Minibinder mutations against a Photobacterium CPXCG protein

A tryptophan in an acidic loop marks the site on the target, a CPXCG motif-containing cysteine-rich protein from Photobacterium. The binder has 77 residues. Every structure here, and every gain, loss or lack of change in affinity, is computed rather than measured.

Target: MSKTLRPRWLTCTVCDSSQIEVTTELGNDEWLYDGDIAKCLDCCATGFIETDGVDAWFEADEEQKNAQLH

Starting binder: PPNLSPKARKLIRYLRKLAKNKGWEEAERVAAELEKEDDSELIERVAMEAMIAIAAKNGYEAKVDEDGNALGKPPPG

A model of the two together, with the target as the first chain:
């Protein structure tokens, strides 16, 4: 059963917002899983949680990163 | 080696990722040694223990579940 979290320690790589929503089955506000689905609620960029087993961060989908080129 | 389990391969990849992200040379050395191993169960145990021990030596907490999926938490400070 999945749930949504708003861990305010994440930063959107597109717009620098801290308004990231994470969808996770087993994660919580402190520990997130590699690959958990994420979305910035301010700019609507989609992405996921990436981890190395220590830190976690928001990683936007590649097409979201390229949208800044204008 | 071609017969390594998905969990073993994943854990070696996390060690290399930690070495790159944090500059922890010990993680790089362990990953390099484990890539020479042929025993998936040995790799899984050693890699998981190494991630936890190396992070602790550097003041961090590491977490990996029983399927080899890494977790992460807020960076310190």
């Amino acid at each position: 059963m999945s749930k949504t979290l708003r861990p305010r320690w994440l930063t959107c790589t597109v717009c620098d917002s801290s308004q990231i929503e994470v969808t996770t089955e087993l994660g919580n506000d402190e520990w997130l899983y590699d690959g958990d689905i994420a979305k910035c609620l301010d700019c609507c960029a989609t992405g996921f949680i990436e981890t190395d087993g220590v830190d976690a961060w928001f990683e936007a989908d590649e097409e979201q990163k390229n949208a800044q080129l204008h | 080696p071609p017969n390594l389990s998905p969990k073993a391969r994943k854990l070696i990849r996390y060690l290399r990722k930690l070495a790159k992200n944090k500059g922890w040379e010990e993680a790089e050395r362990v990953a390099a040694e484990l890539e020479k191993e042929d025993d998936s169960e040995l790799i899984e145990r050693v890699a998981m223990e190494a991630m936890i021990a190396i992070a602790a030596k550097n003041g961090y907490e590491a977490k990996v579940d029983e399927d080899g999926n890494a977790l992460g938490k807020p960076p310190p400070g």

That tryptophan is target Trp31. The binder's C-terminal loop runs along it and its neighbours Leu32 and Tyr33, while helix 1 faces target Asp34, Glu50, Asp52 and Asp55. Each candidate is built on and compared with the reference, the best design so far.

Candidate 1. A55E with D65W is predicted to be severely damaging. Binder Ala55, in helix 3, only grazes target Val54, and the loop residue Asp65 rests against target Tyr33. The mutant has no reliable pose, so neither the added charge nor the bulky indole can be singled out.

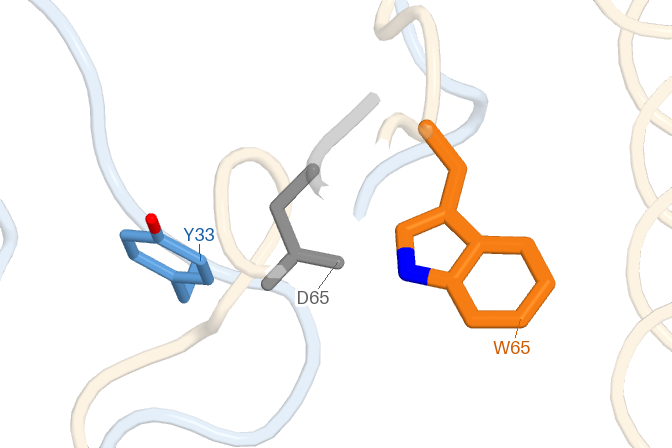
D65W near target Tyr33, overlaid on the reference pose, with the old side chain gray, the new one orange and target residues blue. Here and below, any dashes link polar atoms that lie close in one sampled model; the discussion ignores those that don't recur across predictions.

Candidate 2. Y14R and L71M together are expected to reduce affinity. In helix 1, Tyr14 hydrogen-bonds to target Asp34 and lies against Asp52. In the loop, Leu71 touches target Trp31, Leu32 and Tyr33. The placement of this mutant is too uncertain to show what either replacement does.

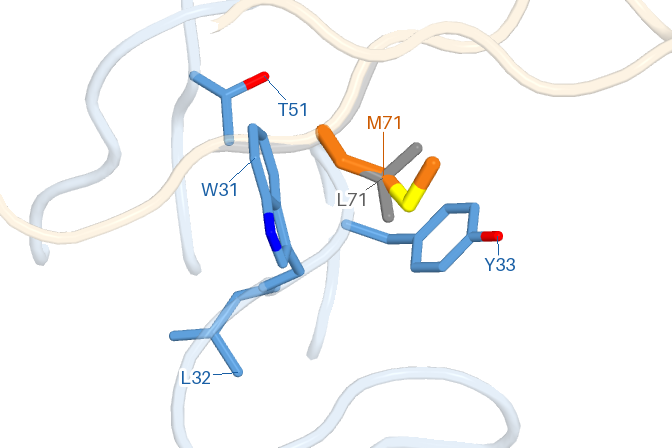
L71M with target Trp31, Leu32, Tyr33 and Thr51.

Candidate 3. L71A is expected to enhance affinity, and it becomes the reference. Alanine still touches target Trp31 and Tyr33 but gives up Leu32 and a backbone hydrogen bond to Gly53. The backbones of binder Ala71 and Gly72 now both bond to target Thr51. The smaller side chain may let the loop settle more favorably, outweighing lost contacts that also include binder Asn69 against target Tyr33.

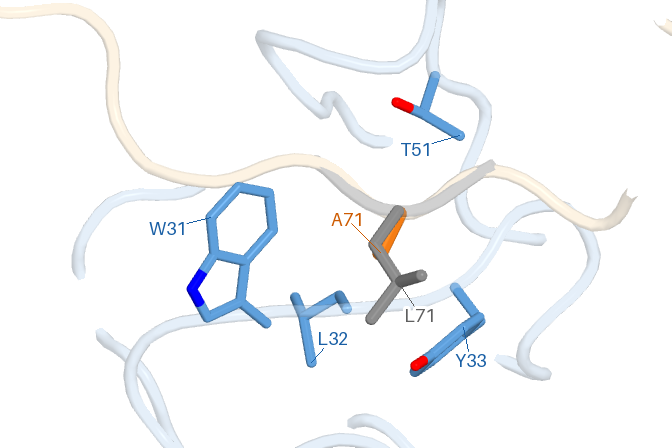
L71A with target Trp31, Leu32, Tyr33 and Thr51.

Candidate 4. Pairing L18M with K73M is predicted to be damaging. Leu18 in helix 1 sits against target Asp52 and Val54, which methionine hardly reaches. In the loop, Met73 keeps the backbone bonds to target Val54 and Ala56 but loses the lysine's salt bridge to Glu30 and its contact with Trp31. Either loss could be responsible.

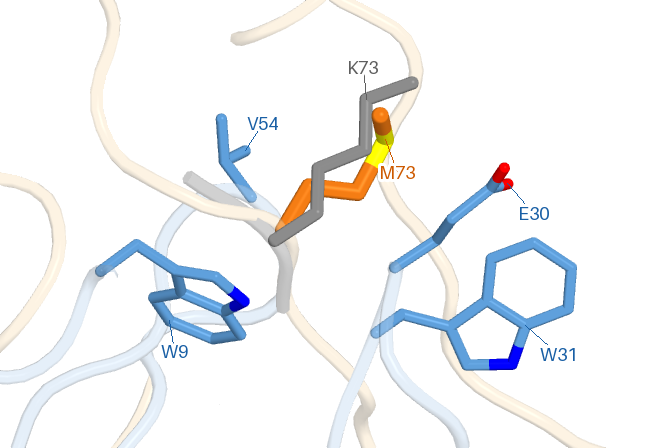
K73M with target Trp9, Glu30, Trp31 and Val54.

Candidate 5. G72R is expected to reduce affinity sharply. Arginine keeps the glycine's backbone bond to target Leu32 and adds contact with Val54, but binder positions 71 and 72 both lose their bonds to target Thr51. Binder Lys73 also loses its salt bridge to target Glu30 and its backbone bond to Val54. A long side chain here probably pushes the loop out of position.

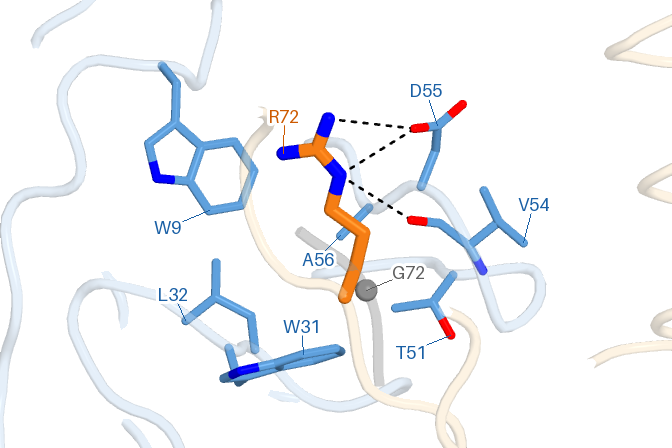
G72R with target Trp9, Trp31, Leu32, Thr51, Val54, Asp55 and Ala56.

Candidate 6. For Y14R with K63S, the prediction is severe damage. Besides removing Tyr14 from beside target Asp34 and Asp52, this shortens Lys63, a loop residue that leans on target Trp31 and bonds to Gly53 through the backbone. No dependable pose emerges. Both candidates carrying Arg14 lack one, which casts suspicion on that mutation without isolating it.

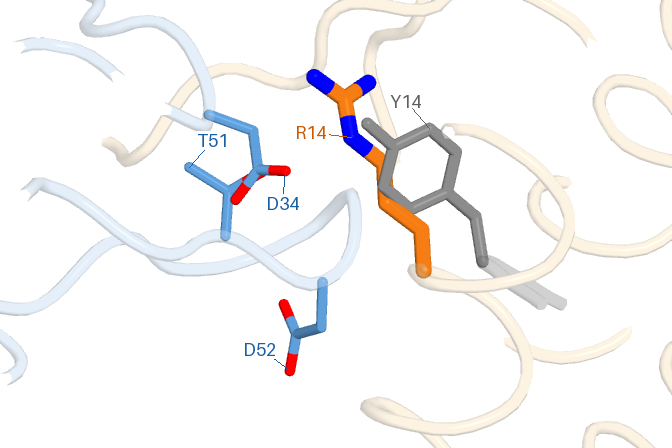
Y14R with target Asp34, Thr51 and Asp52.

Candidate 7. K17R plus E61P is expected to reduce affinity. In helix 1, Arg17 keeps the lysine's salt bridge to target Glu50 and adds another to Asp34, along with a hydrogen bond to the Thr51 backbone. In the loop, Pro61 touches target Trp31 as glutamate did. However, binder Ala70 replaces Ala71 and Gly72 as the loop's link to target Thr51. That shift may offset the new bonds, though either mutation could cause it.

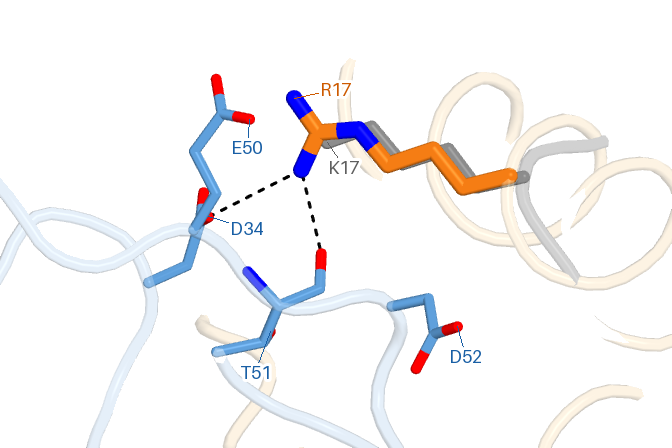
K17R with target Asp34, Glu50, Thr51 and Asp52.

Candidate 8. P74K with P75K is predicted to be highly advantageous, and both mutations join the reference. Near the binder's C-terminus, the lysines touch the same partners as the prolines, target Trp9 for position 74 and Asp55 for position 75. The contacts therefore do not explain the gain. Positive charge near an acidic surface may help, as may a less constrained backbone.

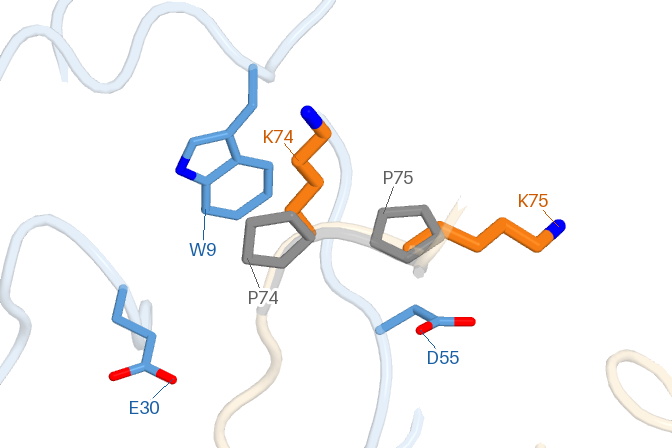
P74K and P75K with target Trp9, Glu30 and Asp55.

Candidate 9. P1S is expected to enhance affinity and is carried forward. Neither proline nor serine at the binder's N-terminus makes lasting contact with the target, so the interface offers no explanation.

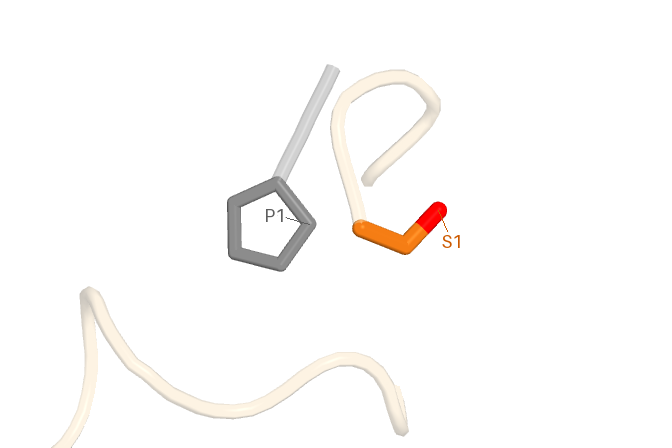
P1S, with no target residue close enough to be drawn.

Candidate 10. L18F is predicted to be damaging. Phenylalanine retains the leucine's contacts with target Asp52 and Val54 and also reaches Gly53. No contact is lost, so the cause is unclear, but a rigid ring may fit this target loop less well than a compact, branched side chain.

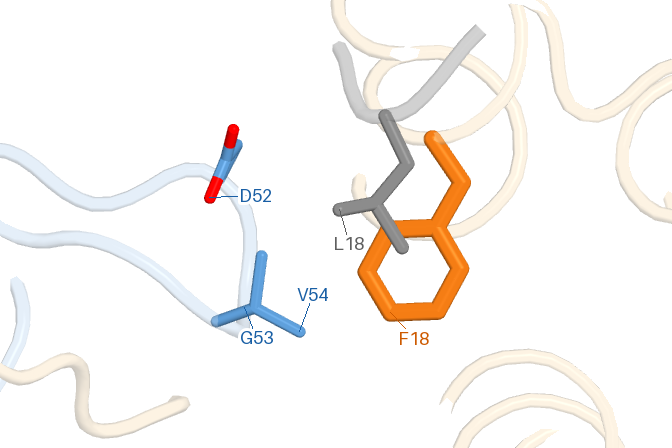
L18F with target Asp52, Gly53 and Val54.

Candidate 11. With K17Y, a large drop in affinity is expected. Tyrosine trades the salt bridge to target Glu50 for a hydrogen bond and reaches Trp57. Binder Arg13 picks up target Asp34, but binder Trp24 leaves target Val54, and the loop's link to Thr51 again moves to binder Ala70. Both lost charge and loop displacement may contribute, although candidate 7 suggests that keeping the charge may not suffice.

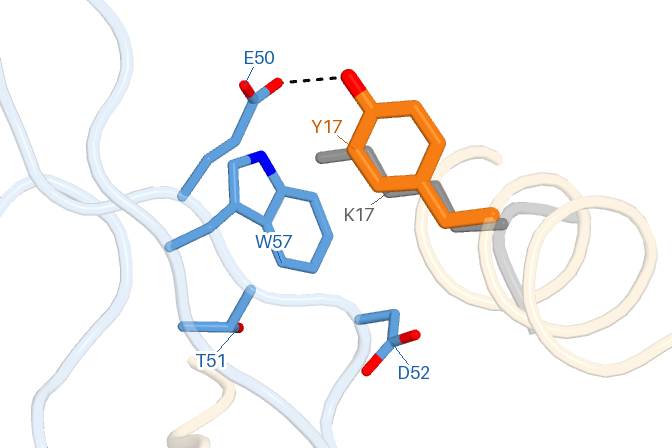
K17Y with target Glu50, Thr51, Asp52 and Trp57.

Candidate 12. The reversion K74P is predicted to be tolerated, with essentially no change, and the reference keeps Lys74. Proline leaves target Trp9 for Pro7, Leu10, Glu30 and Leu32, while binder Lys75 gains a backbone bond to target Ala56. This suggests that P75K supplies much of the benefit in candidate 8, although the new contacts could be compensating for the missing lysine.

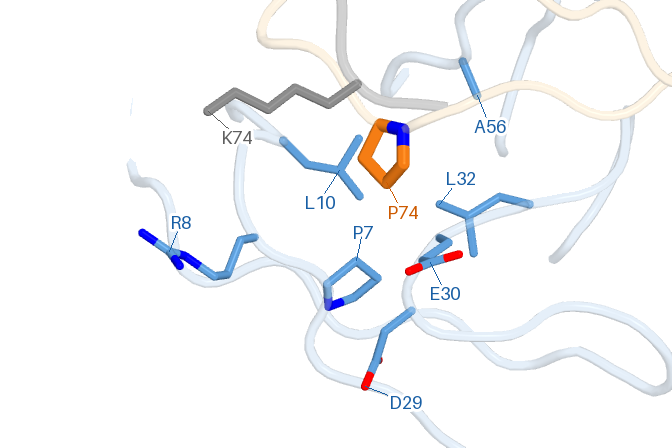
K74P with target Pro7, Arg8, Leu10, Asp29, Glu30, Leu32 and Ala56.

Candidate 13. Combining D65G and N69Y in the loop is expected to reduce affinity. Gly65 loses most of the aspartate's contact with target Tyr33. Asn69 only brushes that ring, and Tyr69 does little more, skimming target Tyr33 and Asp34. Binder Ala71 and Gly72 again yield target Thr51 to Ala70. Looser packing and a shifted loop are plausible causes, but the two mutations cannot be separated.

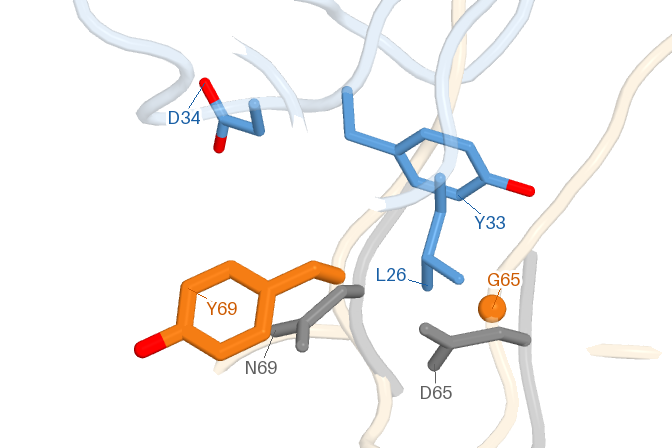
D65G and N69Y with target Leu26, Tyr33 and Asp34.

Candidate 14. Y14K is predicted to be very damaging. Lysine forms salt bridges with target Asp34 and Glu50 and bonds to the Thr51 backbone, but it lacks the ring's packing against Asp34 and Asp52. Binder Trp24, Asp65 and Ala71 also lose their contacts with target Val54, Tyr33 and Thr51, respectively. Even among acidic residues, charge seems a poor substitute for the tyrosine's shape.

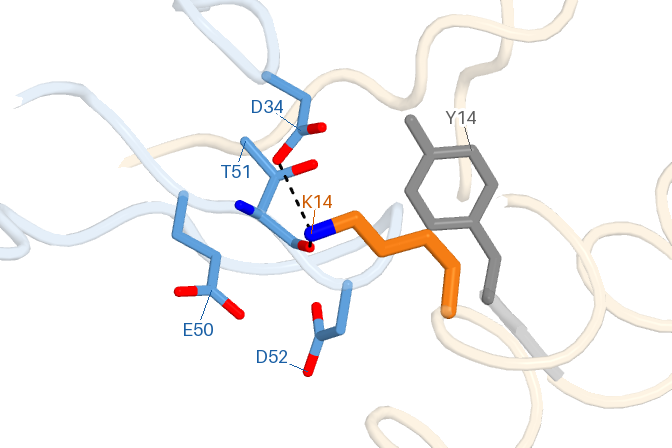
Y14K with target Asp34, Glu50, Thr51 and Asp52.

Candidate 15. Y14F is expected to reduce affinity. The ring still lies against target Asp34, but the hydrogen bond and the Asp52 contact disappear. Binder Lys17 gains a salt bridge to target Asp34, while binder Trp24 leaves target Val54. The penalty is smaller than with lysine, suggesting that both the ring and its hydroxyl matter.

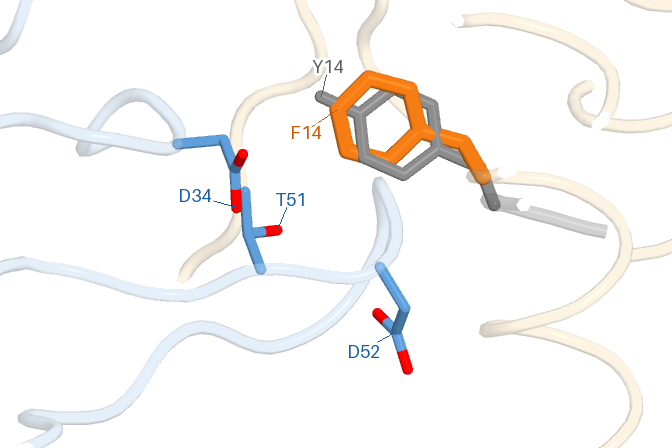
Y14F with target Asp34, Thr51 and Asp52.

Candidate 16. K22R, in helix 1, is predicted to be damaging. Arginine keeps the lysine's salt bridge to target Asp55, adds one to Asp52 and touches Val54. Meanwhile, binder Leu18 and Trp24 lose target Val54, and binder Tyr14 loses target Asp52. The broader guanidinium group may displace packing worth more than the extra ion pair.

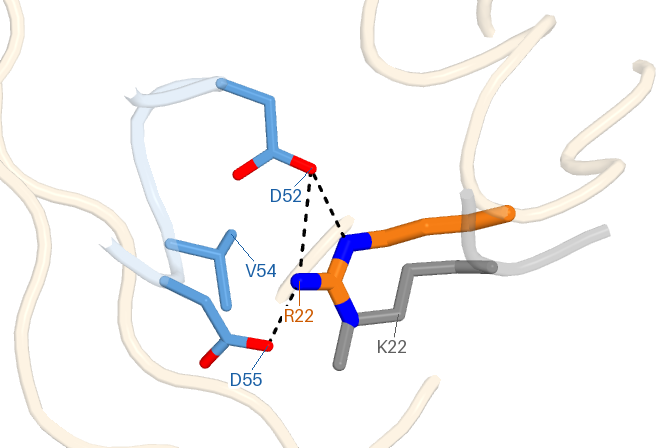
K22R with target Asp52, Val54 and Asp55.

The best design overall is candidate 9, which carries P1S, L71A, P74K and P75K. Its interface is modelled with confidence, and its predicted affinity is far above that of the starting binder.

Final binder: SPNLSPKARKLIRYLRKLAKNKGWEEAERVAAELEKEDDSELIERVAMEAMIAIAAKNGYEAKVDEDGNAAGKKKPG

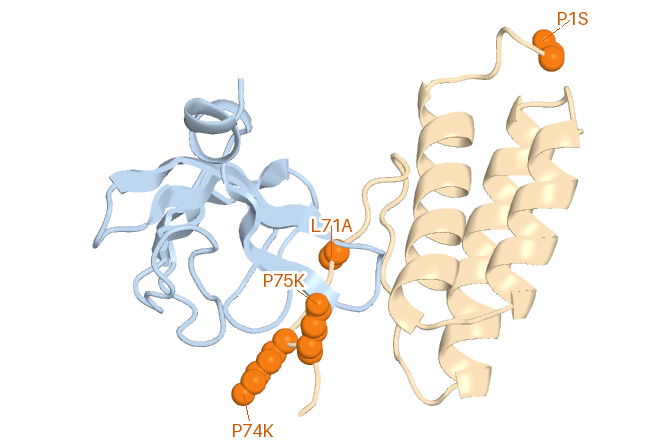
The final complex, with the target pale blue, the binder pale orange and side chains that differ from the start as orange spheres.

On helix 1, the predictions favor tyrosine at position 14 against target Asp34 and Asp52, leucine at 18 against Val54, and lysines at 17 and 22 paired with Glu50 and Asp55. In the binder's loop, they favor small residues, Ala71 and Gly72, whose backbones bond to target Thr51. Lys73 beside target Glu30 and Trp31 and Lys75 near Asp55 also appear useful, though neither is mutated alone. Binder position 74 accepts lysine or proline, and serine is preferred at position 1 for no evident reason.

The predictions argue against bulk at binder position 72, aromatic rings at 17 or 18, and replacing Tyr14. Although the site is acidic, extra salt bridges are not predicted to help when they come at the cost of packing on target Val54 or of the loop's hold on target Thr51.